# Fitting a minibinder to the small subunit of exodeoxyribonuclease 7

We start with a helical minibinder of 85 residues, lying along the helices of its target, the exodeoxyribonuclease 7 small subunit from Eubacteriales.

The target: MSKSVKIEKSFEEAIAELEQIVVKLEKGEATLEESITSFQQGIELSRYCAAKLDEAEKKITMLIQDEEGNLQEKDFNM

The starting binder: LLRLIHRFLRLMRWAARVVAEPEDEEYANAEEIPEEEATPEVREARLQHRLKREARRFLAEAPRRLAIMRRAAENPDAIYAVLNQ

Predicted structure:
């Protein structure tokens, strides 16, 4: 039952990594080069999280439209 | 979700401080100096200029990303139900 394989960065893992980056940047101990690298990683993580949320919200919107019978109920419109 | 928003706001705050940091006029042309002529001070100024540009770009896009996060936070249980599939 041992699983040693991580399946991709989860949403929660991305949030945790974003915190580590913010803490590092706020300390002011990083070099400018490290700050650029860490900041770019923070931008990527925040973009990833926003994309996941946007996708989730679109799925919820599609489900709500389907439930409200906008289509006389018989359709799962793509 | 609130954790993401709080961390994102802190990153925005940090980026705003980077943008507000005064530039040294002695090194205003730092990016125009050839790499082989760059002193450590010039290299530092070039990195600072680059970081400022990236911070400005981030801050320009940040309101849209924050709006996505805030909108998602209105229905966190539904959002997490989808994310945990």
């Amino acid at each position: 039952m041992s699983k040693s394989v991580k399946i991709e960065k989860s949403f929660e893992e991305a949030i945790a990594e974003l915190e580590q980056i913010v803490v590092k940047l706020e300390k002011g101990e990083a070099t400018l080069e490290e700050s650029i690298t860490s900041f770019q990683q923070g931008i990527e993580l925040s973009r990833y999280c926003a994309a996941k949320l946007d996708e989730a919200e679109k799925k919820i919107t599609m489900l709500i439209q389907d439930e409200e019978g906008n289509l006389q109920e018989k359709d799962f419109n793509m | 979700l609130l954790r993401l928003i709080h961390r994102f706001l802190r990153l925005m705050r940090w980026a705003a401080r980077v943008v507000a940091e005064p530039e040294d006029e002695e090194y205003a042309n730092a990016e125009e100096i050839p790499e082989e002529e760059a002193t450590p001070e010039v290299r530092e100024a070039r990195l600072q200029h680059r970081l400022k540009r990236e911070a400005r770009r981030f801050l320009a896009e940040a309101p849209r990303r924050l709006a996505i996060m805030r909108r998602a936070a209105e229905n966190p249980d539904a959002i997490y139900a989808v994310l945990n599939q």

Every structure here is computed, and every verdict on binding comes from rating those modelled interfaces, with nothing measured.

The binder's first helix runs from target Phe11 to Leu25 and reaches across to Phe39. Its third helix follows the target from Leu32 to Glu57, and its fourth meets target Phe11 and the stretch from Lys52 to Ile60. All mutations are in the binder.

## 1. Arg10Trp/Arg50Lys/Glu54Pro/Met69Val

Between the starting design and Arg10Trp/Arg50Lys/Glu54Pro/Met69Val, the starting design is the better predicted binder by far. Trp10 reaches target Leu25 but gives up the salt bridge to Glu26. Lys50 lets go of target Ile36, while Val69 keeps Leu53. Pro54 loses the hydrogen bond to target Gln40, and proline may also strain the third helix.

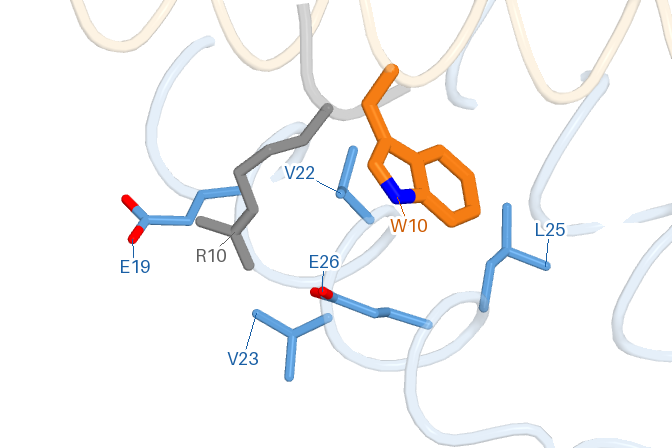
Arg10Trp beside target Val22, Leu25 and Glu26, with the old side chain gray, the new one orange and target residues blue. Here and below, any dashes link polar atoms that lie close in one sampled model; the discussion ignores those that don't recur across predictions.

## 2. Trp14Glu/Ala15Leu

Trp14Glu/Ala15Leu seems, in the model, to strongly disfavor complex formation. No reliable pose emerges, so we can only ask what is removed. Trp14 ordinarily lies against target Leu25, Ser35 and Phe39 and hydrogen-bonds to the Leu25 backbone. Glutamate probably suits that greasy patch poorly, and Leu15 may crowd target Phe39.

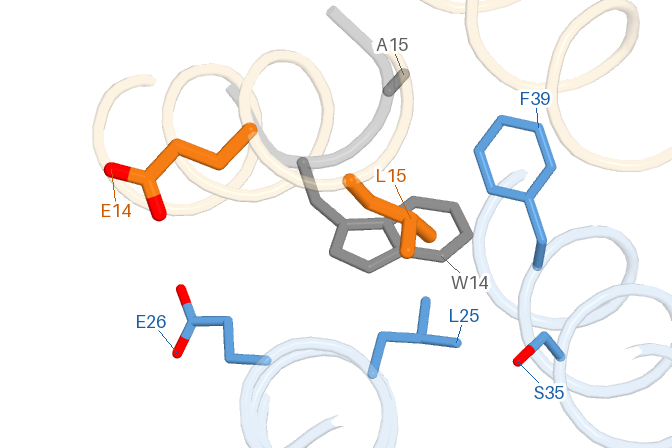
Trp14Glu/Ala15Leu overlaid on the earlier pose, near target Leu25, Ser35 and Phe39.

## 3. Leu47Tyr/Phe58Ile

Built into the starting design, Leu47Tyr/Phe58Ile greatly loosens predicted binding. Again the complex cannot be placed with confidence. The original Leu47 touches target Leu32, Glu33 and Ile36, and Phe58 covers Phe39 and Ile43. An added hydroxyl or a branch close to the backbone might disturb these fits, but we cannot separate the two.

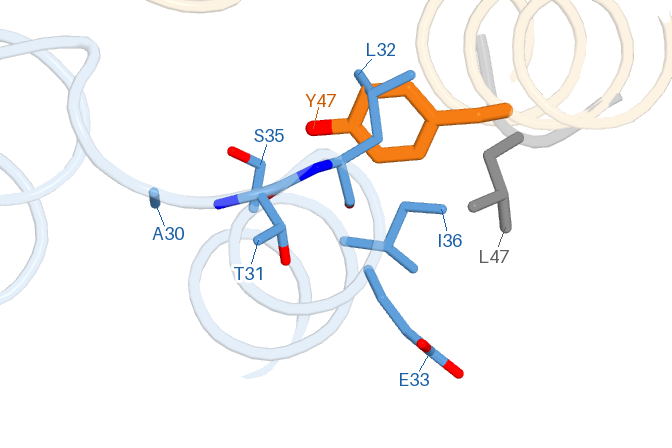
Leu47Tyr superimposed on the earlier pose, with target Leu32, Glu33 and Ile36.

## 4. Leu4Met/Phe8His

Predicted affinity falls with Leu4Met/Phe8His. Met4 keeps target Phe11, Ile15 and Cys49 and adds Leu53, while His8 hydrogen-bonds to target Ser46, where phenylalanine simply rested. Binder Leu83 does lose target Ala56, but the contacts offer no clear explanation.

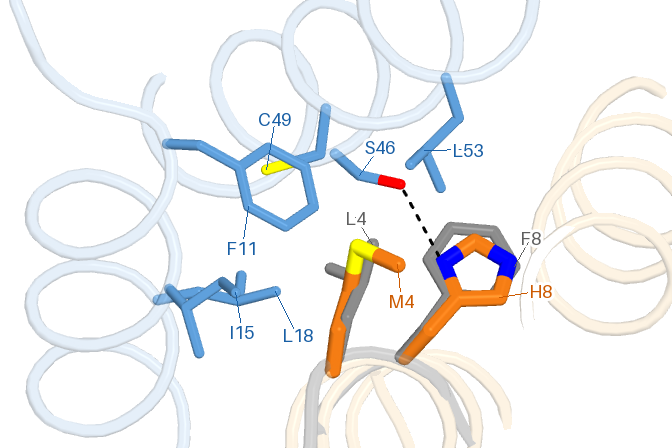
Leu4Met/Phe8His among target Phe11, Ile15, Ser46, Cys49 and Leu53.

## 5. Arg7Met/Glu54Asp/Arg65Ser/Met69Arg

The Arg7Met/Glu54Asp/Arg65Ser/Met69Arg variant is expected to bind less strongly than the starting design. Met7 loses target Ile15 and the salt bridge to Glu19, and the shorter Asp54 no longer reaches Gln40. Ser65 removes a positive charge near target Arg47 but only grazes Ala50. Arg69 trades target Leu53 for hydrogen bonds to Ser46. Thinner packing overall may be the cost.

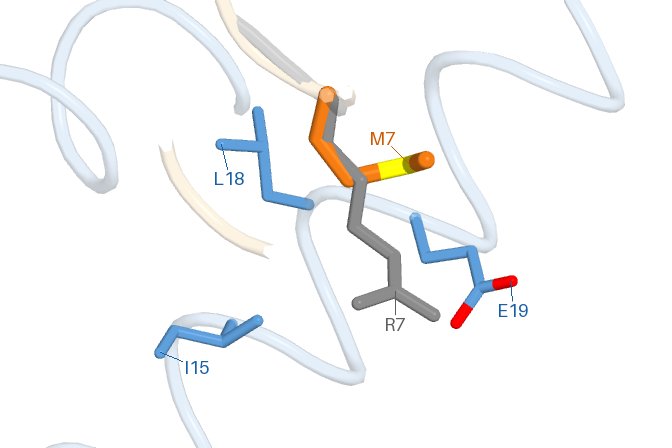
Arg7Met next to target Ile15, Leu18 and Glu19.

## 6. Arg10Tyr/Leu47Phe

Set Arg10Tyr/Leu47Phe beside the starting design, and the starting design is the better predicted binder. Phe47 keeps the same target neighbors as leucine. Tyr10 stays on target Val22 but cannot form the salt bridge to Glu26, and binder Leu11 slips off Val22. That makes position 10 the likelier culprit.

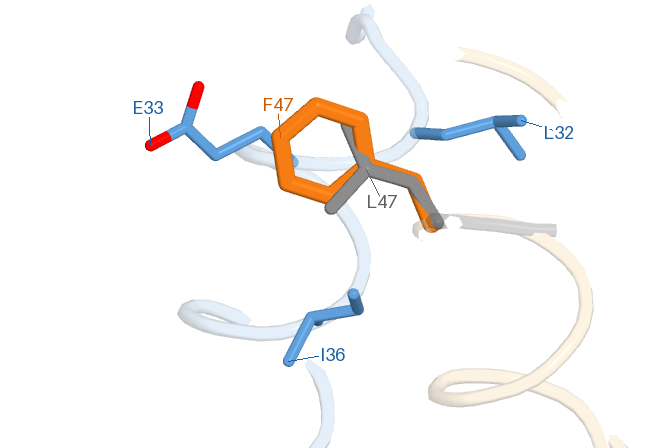
Leu47Phe against target Leu32, Glu33 and Ile36.

## 7. Leu47Val/Gln48His/Arg50Met/Ile68Met

Leu47Val/Gln48His/Arg50Met/Ile68Met appears to disfavor the modelled complex. The smaller Val47 loses target Glu33, while His48 settles onto Leu32. Met50 keeps target Ile36, and Met68 keeps Ala50 and Asp54. Such modest shifts leave the decline largely unexplained.

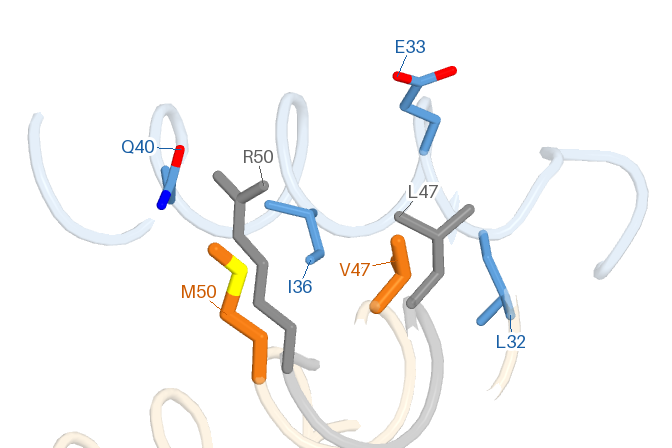
Leu47Val/Arg50Met near target Leu32, Glu33, Ile36 and Gln40.

## 8. Trp14Phe/Arg17Asn/Leu51His/Ala72Arg

Introducing Trp14Phe/Arg17Asn/Leu51His/Ala72Arg sharply weakens predicted binding. There is no dependable pose to inspect. Phenylalanine lacks the ring NH that tryptophan can offer the target's Leu25 backbone. His51 and Arg72 put polar groups where the binder meets target Ile36, Phe39 and Leu53. Any of these could hurt, whereas Arg17 has no stable target contact to lose.

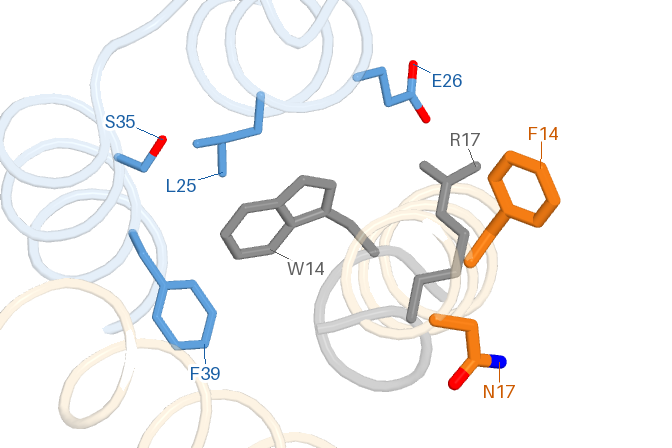
Trp14Phe/Arg17Asn placed on the earlier pose, beside target Leu25, Glu26, Ser35 and Phe39.

## 9. Arg10Lys/Leu11Phe/Ala15Ile/Leu51Met

With Arg10Lys/Leu11Phe/Ala15Ile/Leu51Met, computed affinity drops steeply. Lys10, though still positive, misses target Glu26. The binder's new Phe11 spreads onto target Leu18, Leu25 and Ile43, and Ile15 and Met51 keep their predecessors' partners. Yet binder Trp14 loses target Ser35, and Phe58 loses Phe39. The extra bulk may be displacing its neighbors, so touching more of the target need not mean fitting better.

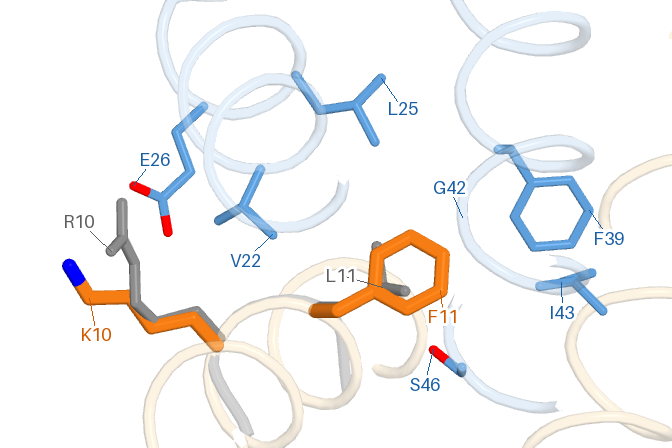
Leu11Phe/Arg10Lys with target Val22, Leu25, Glu26, Phe39 and Ile43.

## 10. Trp14Val/Glu44Arg

The model has Trp14Val/Glu44Arg binding less strongly than the starting design. Val14 still touches target Leu25 and Phe39 but makes no backbone hydrogen bond, a plausible cost. Arg44 keeps target Leu32. Elsewhere, binder Glu54 leaves target Phe39, and binder Arg57 comes near the like-charged target Arg47.

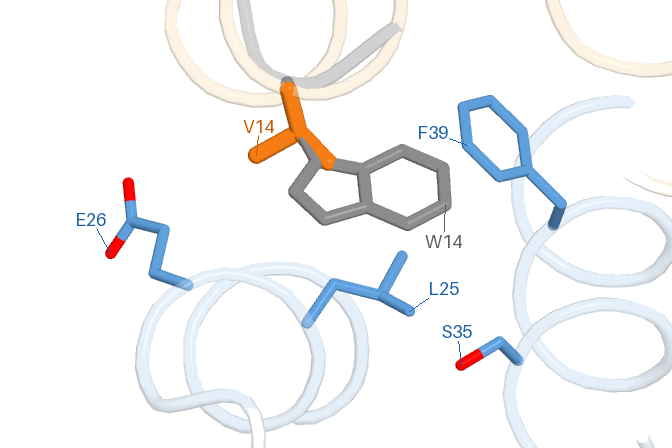
Trp14Val facing target Leu25, Glu26, Ser35 and Phe39.

## 11. Leu11Ile/Phe58Leu

Of the starting design and Leu11Ile/Phe58Leu, the starting design is predicted to bind much better. The variant finds no convincing pose. Both original residues touch target Phe39, with Leu11 also meeting Val22 and Gly42. Both replacements are hydrophobic, so we suspect shape, perhaps isoleucine's branch near the backbone.

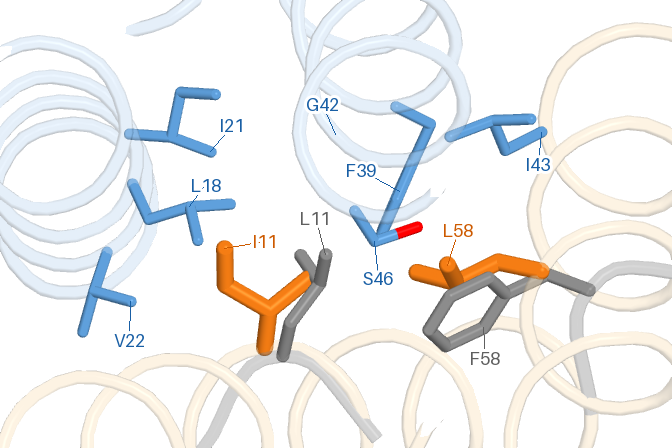
Leu11Ile/Phe58Leu mapped onto the earlier pose, around target Val22, Phe39, Gly42 and Ile43.

## 12. Arg7Asp/Leu51Phe

Arg7Asp/Leu51Phe seems to leave predicted complex formation about unchanged. Asp7 puts a negative charge beside target Glu19, but binder Arg3 takes over the salt bridge. Phe51 adds target Leu32 and Ser35, while binder Trp14 loses Ser35 and Arg50 loses Ile36. Gains and losses may cancel, and Arg7 looks replaceable.

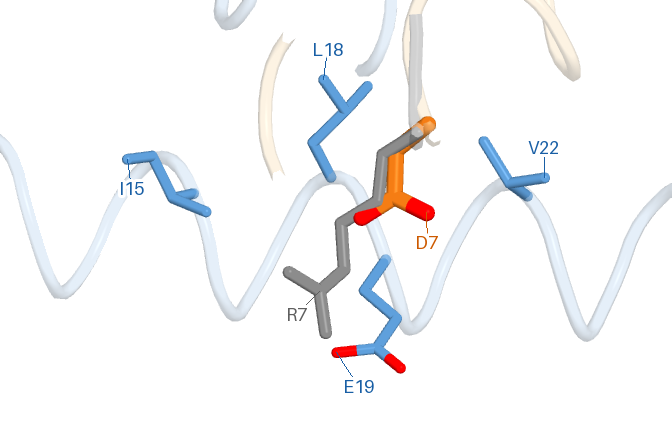
Arg7Asp alongside target Ile15, Leu18, Glu19 and Val22.

## 13. Leu4Ile/Leu47Phe

Leu4Ile/Leu47Phe roughly preserves predicted binding. Ile4 loses target Phe11 but holds Ile15 and Cys49, and Phe47 again matches leucine's contacts. Since phenylalanine is tolerated here, suspicion in candidate 6 falls further on Arg10Tyr.

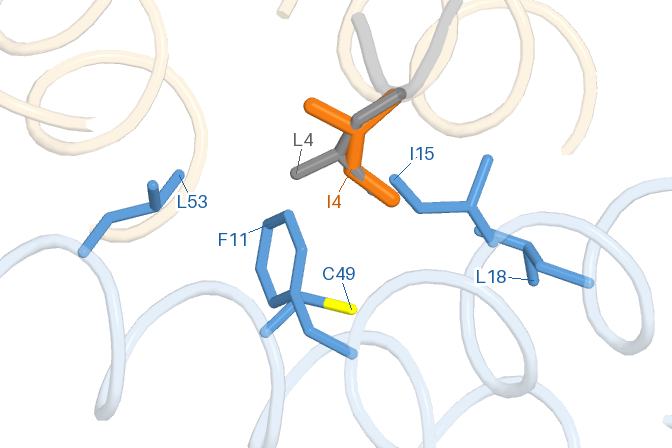
Leu4Ile near target Phe11, Ile15 and Cys49.

## 14. Arg7Leu/Glu54Gln/Phe58Leu/Ala78Ile

Predicted affinity holds about level after Arg7Leu/Glu54Gln/Phe58Leu/Ala78Ile. Leu7 rests on target Leu18 and Glu19, with binder Arg3 again supplying the salt bridge. Gln54 keeps its hydrogen bond to target Gln40 and adds one to the Ile36 backbone. Ile78 gains a firmer hold on target Ile60. Leu58 retains target Phe39 and Ile43, which points toward Leu11Ile as the trouble in candidate 11.

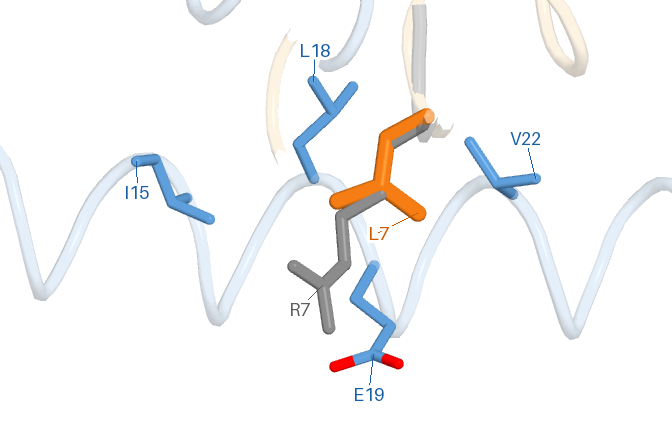
Arg7Leu with target Ile15, Leu18, Glu19 and Val22.

## 15. Arg7Leu/Asn75Arg

Arg7Leu/Asn75Arg is predicted to bind more strongly than the starting design. Leu7 now reaches target Val22 as well as Leu18 and Glu19, and binder Arg3 pairs with Glu19. In the loop, where Asn75 makes no lasting contact, the longer Arg75 forms a salt bridge with target Glu57 and leans on Ile60. Either mutation could contribute, and both carry forward as the best design so far.

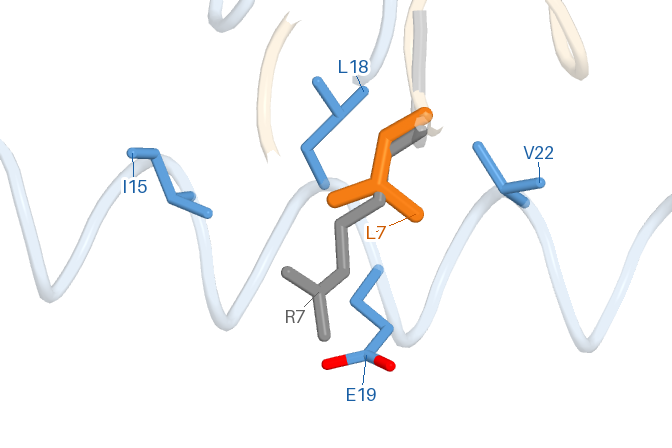
Arg7Leu amid target Ile15, Leu18, Glu19 and Val22.

## 16. Phe8Leu/Arg50Gln/Glu54Leu/Arg65Gln

Between the best design so far and its Phe8Leu/Arg50Gln/Glu54Leu/Arg65Gln variant, the better predicted binder is the variant. Leu8 only brushes target Ser46, and Gln50 keeps Ile36. Glu54 touches just target Phe39 in the parent, whereas Leu54 covers Gln40 too. Gln65 removes a positive charge beside target Arg47 and hydrogen-bonds to Ser46. Less repulsion and a greasier cover for Phe39 probably outweigh small losses, such as binder Ala15 leaving that ring. We keep all the mutations, without crediting any one alone.

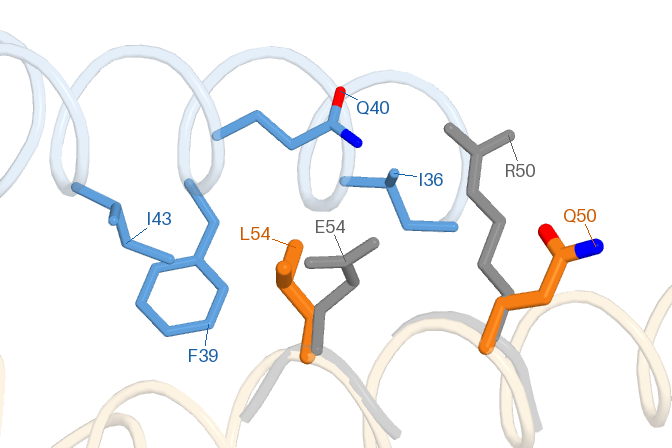
Glu54Leu/Arg50Gln beside target Ile36, Phe39, Gln40 and Ile43.

## What this target wants

The best design overall carries Arg7Leu/Phe8Leu/Arg50Gln/Glu54Leu/Arg65Gln/Asn75Arg. Its interface is modelled with confidence, and it is predicted to bind better than the start.

Its sequence: LLRLIHLLLRLMRWAARVVAEPEDEEYANAEEIPEEEATPEVREARLQHQLKRLARRFLAEAPRQLAIMRRAAERPDAIYAVLNQ

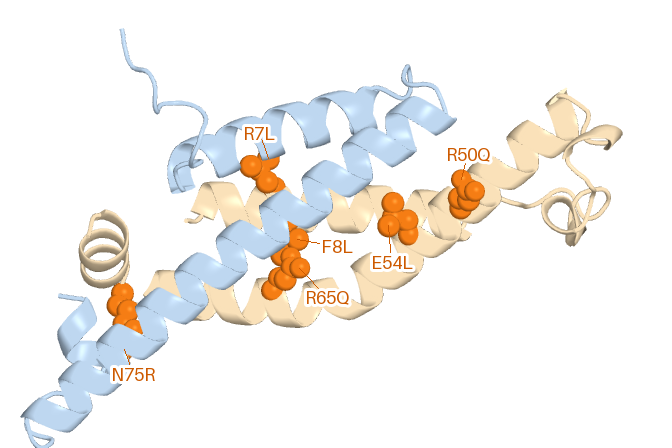
The final complex, with the target pale blue, the binder pale orange and side chains that differ from the start as orange spheres.

The predictions favor a long hydrophobic face with polar partners along its edges. On the binder's first helix, Leu4 and Leu7 cover the target from Phe11 to Val22. Arg10 pairs with target Glu26, Leu11 fits against Val22 and Phe39, and Trp14 hydrogen-bonds to the Leu25 backbone. Every candidate replacing Arg10, Leu11 or Trp14 fares worse, though always alongside other mutations.

On the third helix, the models favor nonpolar side chains at 47, 51, 54 and 58, over target Leu32, Ile36, Phe39 and Ile43. Size has some latitude, with phenylalanine tolerated at 47 or 51 and leucine at 58. Further along, binder Ile68, Met69 and Ala72 surround target Leu53, and Ile79, Val82 and Leu83 continue the nonpolar cover.

At the edges, the predictions favor binder Arg3 opposite target Glu19, and neutral Gln65 and acidic Glu61 near target Arg47. Binder Arg75 still lies on target Ile60, although its salt bridge is absent from the final model.

What the predictions suggest avoiding is proline within the third helix, charge on the hydrophobic patches at binder positions 14, 69 and 72, and extra bulk or altered branching at position 11.